# Nanobody edits at the surface of an acylphosphatase

The target was an acylphosphatase from Synergistales, a member of a family of small enzymes that hydrolyse acyl phosphates.

Target sequence: MGRPYEGPVLTAGRQKLLVEGRVQGVGYRRWAASCALSLGLAGWVRNLPSGAVEVQARGDTQALQKLKSLLEKGPPASRVSRVTALESPPGGEEKSFSIKYD

Starting nanobody (VHH) sequence: QGQLVESGGGLVQPGGSLRLSCADAGDGFSDYNFAWYRQAPGKERELVARISNIDFKSYADFVKGRFTISRDNAKSTLYLQMNSLKPEDTAMYYCARQRPDNVFGYYWGQGTRVTVSA

Backbone model:
Amino acid sequence: MGRPYEGPVLTAGRQKLLVEGRVQGVGYRRWAASCALSLGLAGWVRNLPSGAVEVQARGDTQALQKLKSLLEKGPPASRVSRVTALESPPGGEEKSFSIKYD
Amino acid sequence: QGQLVESGGGLVQPGGSLRLSCADAGDGFSDYNFAWYRQAPGKERELVARISNIDFKSYADFVKGRFTISRDNAKSTLYLQMNSLKPEDTAMYYCARQRPDNVFGYYWGQGTRVTVSA
């Protein structure tokens, strides 16, 4: 019965990624958020002062792997040099995916 | 409140096949992410498969290539093709539409029963 029912994700993970390259000012954050939402992931994306983009996502492990591969490609105007896994902090509260602005 | 209606369950022998369907009476089917979950008696619901609005699919490890999730946006219908069925697949199967306000929450159908026995 339960509608709505909030069940546990069977294999839940979290991932923090550093995206380096020509990745700011090219629509990267908006594109990343759209990808994450389409994959059913929660979290956020932000620009860093270094010129990199930081992404934190949580949800299904297979969706997280797909997100990483999409982030390695980036939107057409970008040039991604490297995507590096960072140490991920403990649980977030996010139930959707958002863009953080400076 | 678009309602999800599962069908296609039944009794089948080990090694057999079933195709589950889930009709979504609501608008906007093509925009939503969907999943199939299952629940055996005395156990928690567990994810079987997911399909996103861009047709990205993922499966629980126990599926091991035996099940295929798909969608027909023109018919507003979600499918689960189940092959090589085993007794441990016996469960109530639920289709689920992901909530717009919480990616970890779903709206659920009433379920369709699958029984795999010799």

The site combined a helical patch (target L37 to L39, Q62, A63 and K66), neighbouring strand residues (A42, R58 and D60), and loops near both ends of the chain. The nanobody's CDR2 faced the helices, while its CDR3 reached the strands and terminal loops.

All structures and outcomes were computed rather than measured, with each effect inferred by comparing predicted interfaces. Every step edited the parent, meaning the best nanobody so far, and was judged against it.

## Step 1: N53D and F104I

Binder N53 grazed target S38, while F104 lay against target V9, A42, R58 and G59. With aspartate and isoleucine in their places, predicted binding was much weaker. The variant could not be placed reliably on the target, so no contacts showed whether the added charge or the missing ring mattered more.

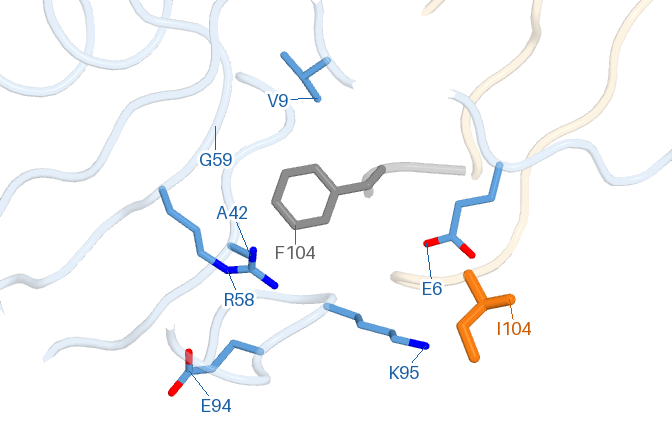
F104I laid onto the parent's pose near target V9, A42 and R58, with the old side chain gray, the new one orange and target residues blue. These views use one predicted model apiece and draw its polar contacts as dashes; the text follows the consensus of the predictions, so the two can differ.

## Step 2: G105L

Binder G105, in CDR3, only brushed target Y5 and E6. Leucine here gave a predicted gain and was carried forward. Its side chain rested against both residues, and binder N53 settled against target S38. Leucine probably covered a stretch of the N-terminal loop that glycine had left exposed.

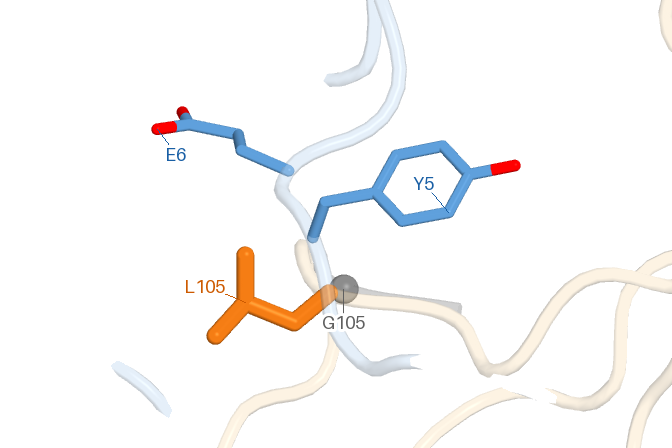
G105L beside target Y5 and E6.

## Step 3: N33V and P100R

Binder N33 hydrogen-bonded to the backbone of target L37 and S38, and the backbone of P100 bonded to target S96. The double variant was a poorer predicted binder. Neither new residue kept those bonds. Valine's side chain cannot replace an amide as a hydrogen-bond partner, a plausible cost, although the two edits were not separated.

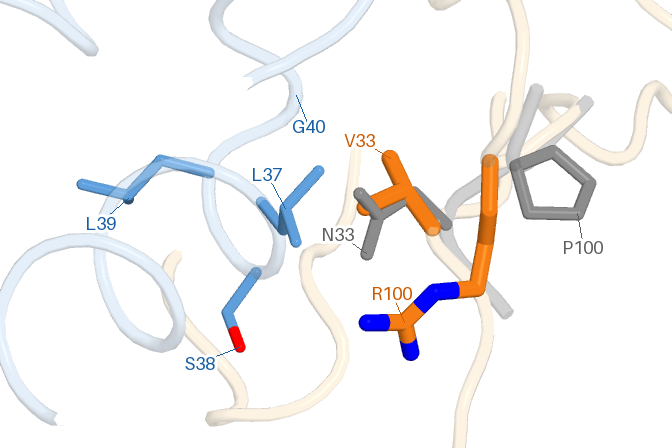
N33V and P100R, with target L37, S38, L39 and G40.

## Step 4: S52Y and Y107W

Binder S52 scarcely reached target S38 and L39, and Y107 lay on target R3 and P4. Enlarging both made predicted binding stronger, and the pair entered the parent.

Y52 covered target L39 and A63, while W107 moved to target M1 and G2. Elsewhere, binder R50 formed a salt bridge with target D60 and binder Q98 bonded to the backbone of target G40, though N33 lost its bond to target L37. Better burial of the nonpolar helical patch may have contributed.

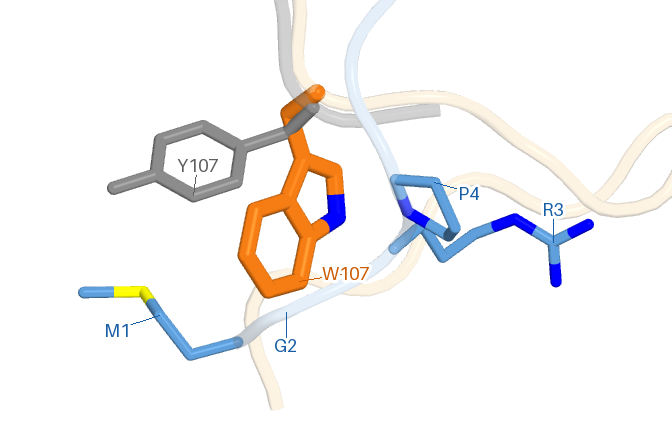
Y107W beside target M1, G2, R3 and P4.

## Step 5: Y52H and L105V

In the parent, Y52 contacted target L39 and A63, and L105 contacted target Y5. Shrinking both brought a predicted loss. H52 kept L39 and bonded to the backbone of target S38 but no longer reached A63, while V105 shifted to target P4 and E6. The new bond apparently did not make up for smaller side chains, though either edit could have been responsible.

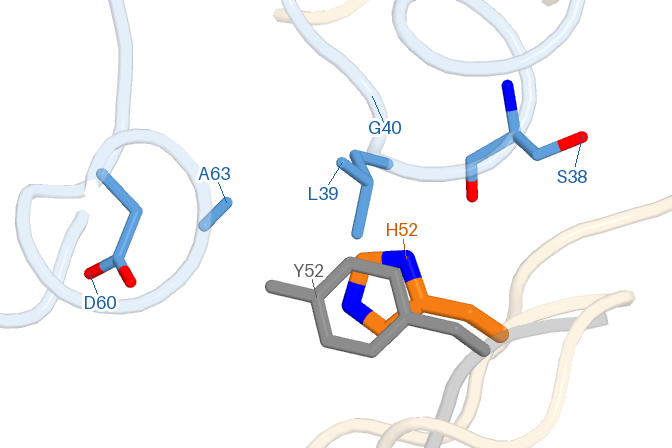
Y52H near target S38, L39 and A63.

## Step 6: N53T, P100R and W107Y

Binder N53 hydrogen-bonded to target S38, the backbone of P100 bonded to target S96, and W107 lay on target M1 and G2. The triple variant was a better predicted binder and became the parent.

T53 only skimmed S38, R100 preserved the backbone bond, and Y107 returned to target P4. Binder W108 also gained a bond to the backbone of target Y5. A better fit along the N-terminal loop was one possible reason, but no single edit could be credited.

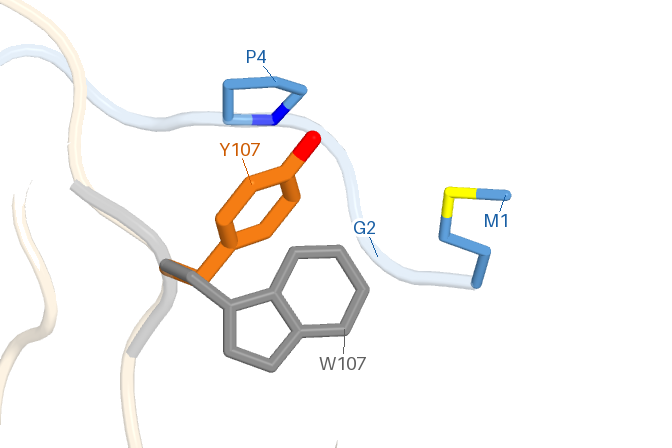
W107Y beside target M1, G2 and P4.

## Step 7: Y52E, F56Y and L105I

Binder Y52 and F56 shared target L39, with Y52 also meeting A63 and F56 meeting Q62 and K66. Binder L105 rested on target E6. Together the edits caused a large predicted loss. Y56 added hydrogen bonds to Q62, but E52 gave up A63 and I105 hardly engaged the target. A carboxylate beside a nonpolar patch and looser CDR3 packing could both have outweighed the added bonds.

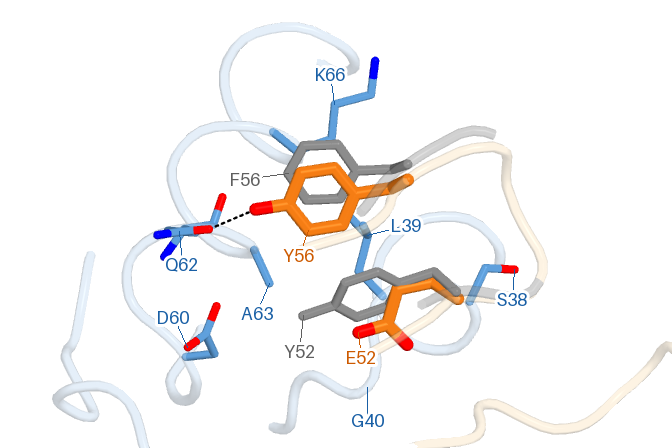
F56Y and Y52E near target L39, Q62, A63 and K66.

## Step 8: T53H and F56Q

Binder T53 sat at the edge of target S38, and F56 spanned target L39, Q62 and K66. Predicted binding was far weaker after these edits. The pose shifted, with H53 against S38 and Q56 retaining only K66. Removing the ring from L39 was a likely cost, although the bulkier histidine may also have displaced the loop.

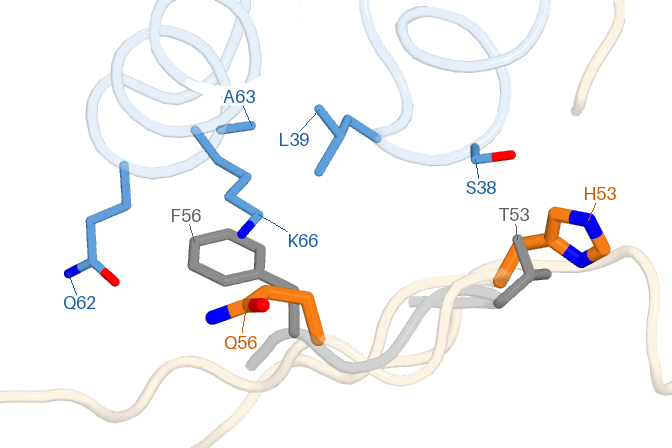
F56Q and T53H near target S38, L39, Q62 and K66.

## Step 9: S58N, D101G and V103D

Binder S58 touched target Q62, and D101 lay loosely by target K95 and S96. V103 nestled against target G40, L41 and A42 and made a backbone-to-backbone bond with K95. The variant was a much poorer predicted binder.

N58 still touched Q62 and G101 remained peripheral, but D103 kept only G40 and lost the backbone bond. Burying a charge where valine had fitted seemed the likeliest problem, with extra flexibility from glycine another candidate.

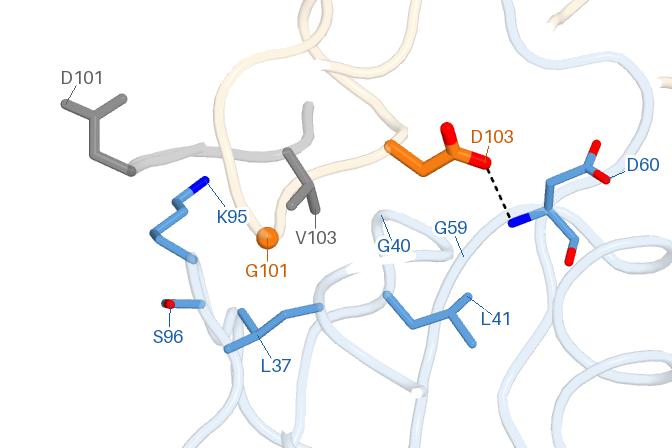
V103D and D101G near target G40, L41, K95 and S96.

## Step 10: Y52S

This edit returned binder Y52, which covered target L39 and A63, to the starting serine. The result was a predicted loss. Serine made only glancing contact with target S38 and L39, and binder F56 took up A63. As a lone edit, it isolated the value of tyrosine, which probably came from its reach across the helical patch.

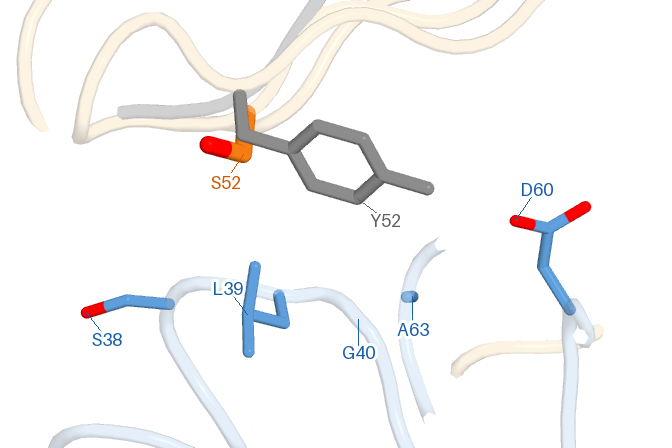
Y52S near target S38, L39 and A63.

## Step 11: Y52T and F104L

Binder Y52 lay over target L39 and A63, and F104 over target E6, A42 and R58. Replacing both rings made predicted binding much weaker. T52 retained only L39, and L104 exchanged its packing for a backbone bond with target G7. Binder R100 and W108 also lost their hydrogen bonds, suggesting that the disturbance spread along CDR3.

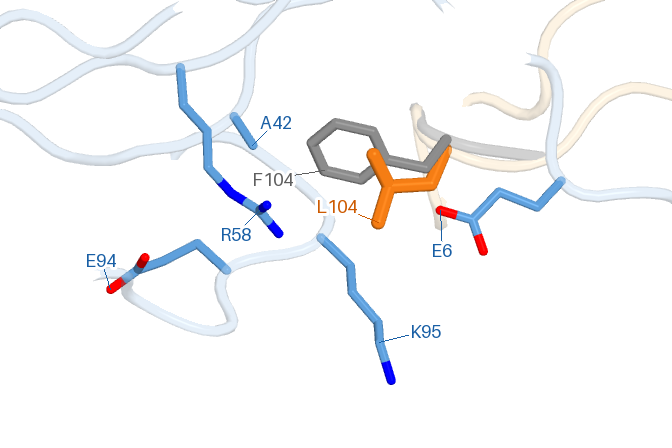
F104L near target E6, A42 and R58.

## Step 12: R99I

Binder R99 had only marginal contact with target P4. With isoleucine, predicted binding was essentially unchanged, and the parent was retained. I99 leaned on P4, and binder F104 and Y106 picked up contacts with target G7. These additions brought no net benefit, perhaps because they lay at the rim of the site.

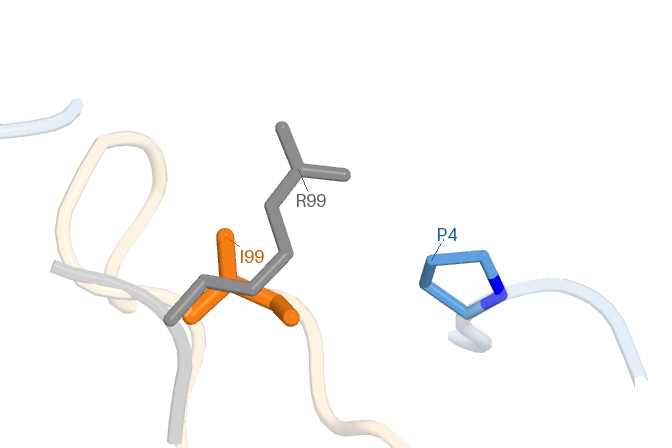
R99I beside target P4.

## Step 13: F56Y, R99K and F104I

Binder F56 contacted target L39, Q62 and K66, R99 grazed target P4, and F104 contacted target E6, A42 and R58. The combination was a poorer predicted binder.

K99 formed a salt bridge with E6, but Y56 lost Q62, and I104 left E6 and A42 for target V9 while keeping R58. The bonds from binder R100 and W108 disappeared as in step 11, hinting that the phenylalanine helped to position CDR3.

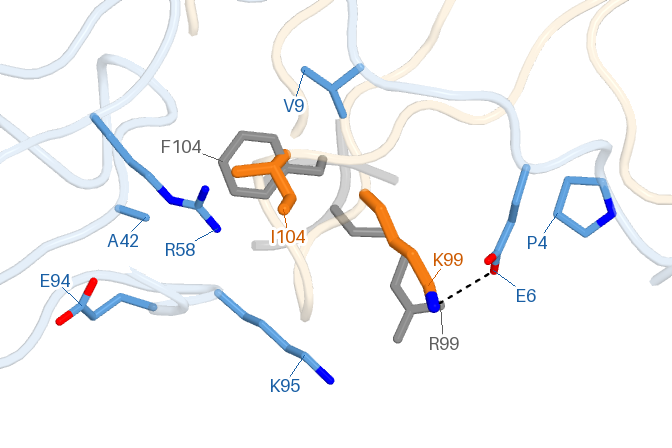
F104I and R99K near target P4, E6, V9, A42 and R58.

## Step 14: T53G and I54S

Binder T53 lightly touched target S38, while I54 sat against both S38 and L39. Trimming the two side chains produced a large predicted loss. G53 made a backbone bond with S38, but S54 found no lasting contact, and binder Y59 lost its bond to target Q62. Reduced nonpolar cover and a more flexible CDR2 were both plausible causes.

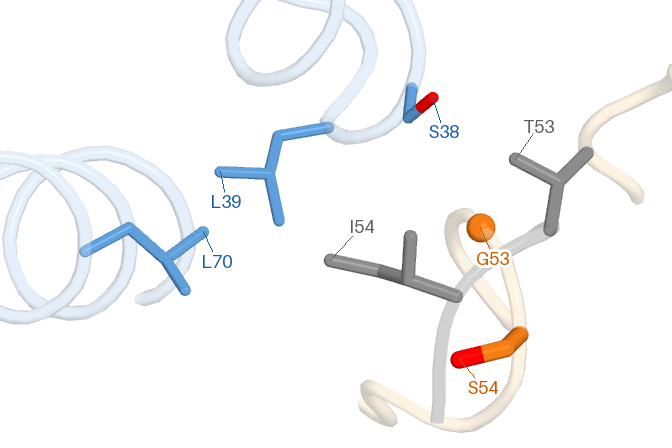
I54S and T53G near target S38, L39 and L70.

## Step 15: F56W

Binder F56 fitted among target L39, Q62 and K66. Predicted binding was weaker with tryptophan. The larger ring kept all those partners and added target A63, so the contacts alone did not explain the result. Its shape may have suited the space between the helices less well.

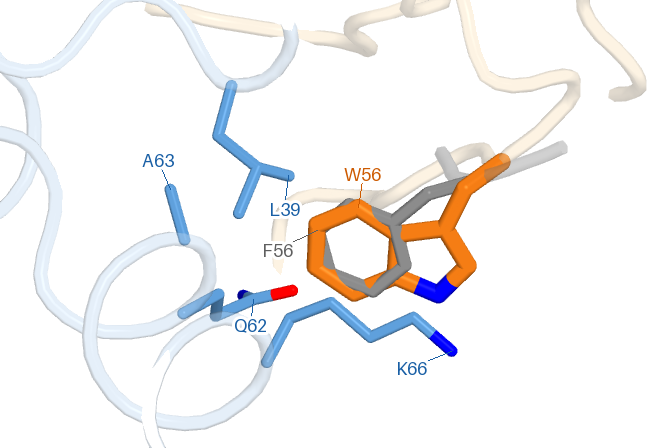
F56W among target L39, Q62, A63 and K66.

## Step 16: Y52K, Y59N and Y106S

Binder Y52 covered target L39 and A63, while Y59 and Y106 used their backbones to bond with target Q62 and Y5, respectively. Replacing these tyrosines gave a much poorer predicted binder. No dependable pose emerged, leaving the cause uncertain, although lysine's charge may have been unwelcome at the nonpolar patch.

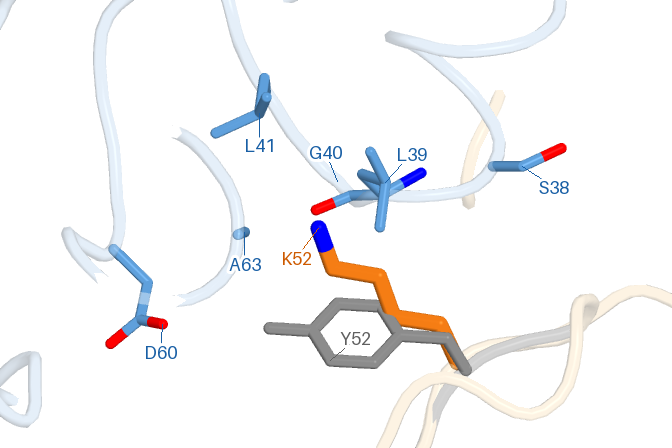
Y52K laid onto the parent's pose near target L39, D60 and A63.

## Step 17: Y106M

Binder Y106 made a backbone-to-backbone bond with target Y5. Methionine left predicted binding about the same and was not carried forward. M106 lay against target V9 in place of that bond. The new packing may have offset the loss, and the ring itself appeared dispensable.

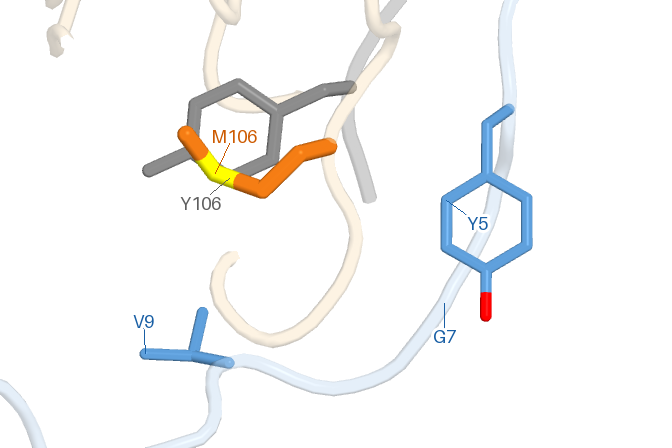
Y106M near target Y5, G7 and V9.

## Step 18: Y52L and D101Q

Binder Y52 bridged target L39 and A63, whereas D101 only approached target K95 and S96. A large predicted loss followed these edits. Q101 stayed peripheral, L52 reached L39 alone, and binder W108 lost its bond to target Y5. Nonpolar character without tyrosine's reach may have been insufficient, though an effect of Q101 on loop shape could not be excluded.

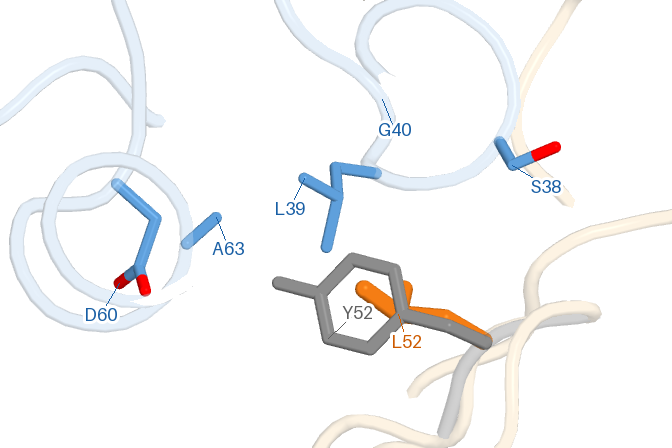
Y52L near target L39 and A63.

## Step 19: F56E and R99Y

Binder F56 rested on target L39, Q62 and K66, and R99 brushed target P4. The variant's predicted binding was weaker. E56 formed a salt bridge with K66 but left L39 and Q62, while Y99 settled on P4 and binder Y107 lost that contact. An ion pair at the surface probably repaid little of the lost aromatic packing, though the edits were not tested apart.

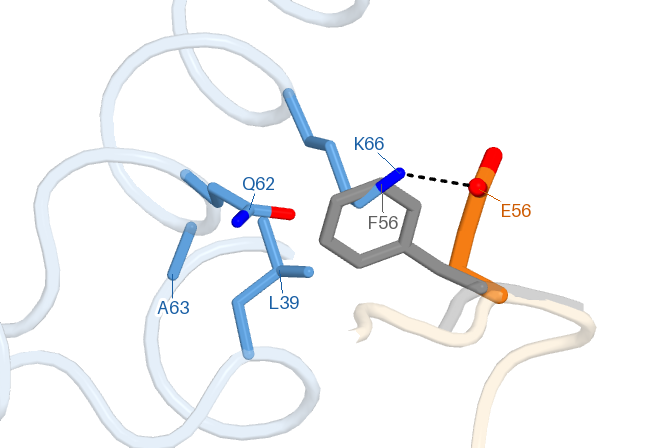
F56E near target L39, Q62, A63 and K66.

## The final design and what the target wants

The best design came from step 6. It carried S52Y, N53T, P100R and G105L and was a much better predicted binder than the start.

Final sequence: QGQLVESGGGLVQPGGSLRLSCADAGDGFSDYNFAWYRQAPGKERELVARIYTIDFKSYADFVKGRFTISRDNAKSTLYLQMNSLKPEDTAMYYCARQRRDNVFLYYWGQGTRVTVSA

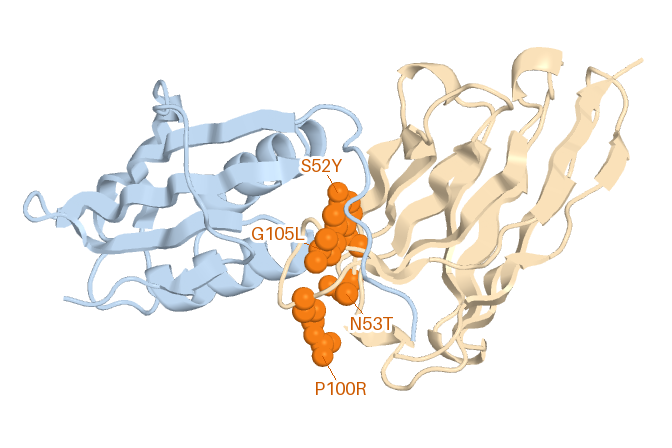
The final complex, with the target pale blue, the binder pale orange and side chains that differ from the start as orange spheres.

In CDR2, the predictions favored a nonpolar and aromatic cluster around target L39: tyrosine at binder position 52, reaching target A63, isoleucine at 54 and phenylalanine at 56. In CDR3, they favored a small nonpolar valine at 103 against target G40 to A42, phenylalanine at 104 against target A42 and R58, and leucine at 105 on the N-terminal loop. Single edits supported the choices at 52, 56 and 105, while the others rested on combined edits.

Hydrogen bonds from binder N33, Y59, R100 and W108 surrounded this packing, each involving the backbone of one partner. Positions 99 and 106 were more tolerant, each accepting a nonpolar replacement without a clear change.

The predictions disfavored variants that shrank the central side chains, put charges at 52, 56 or 103, or enlarged F56 to tryptophan. New hydrogen bonds and salt bridges did not rescue designs that had given up the central packing.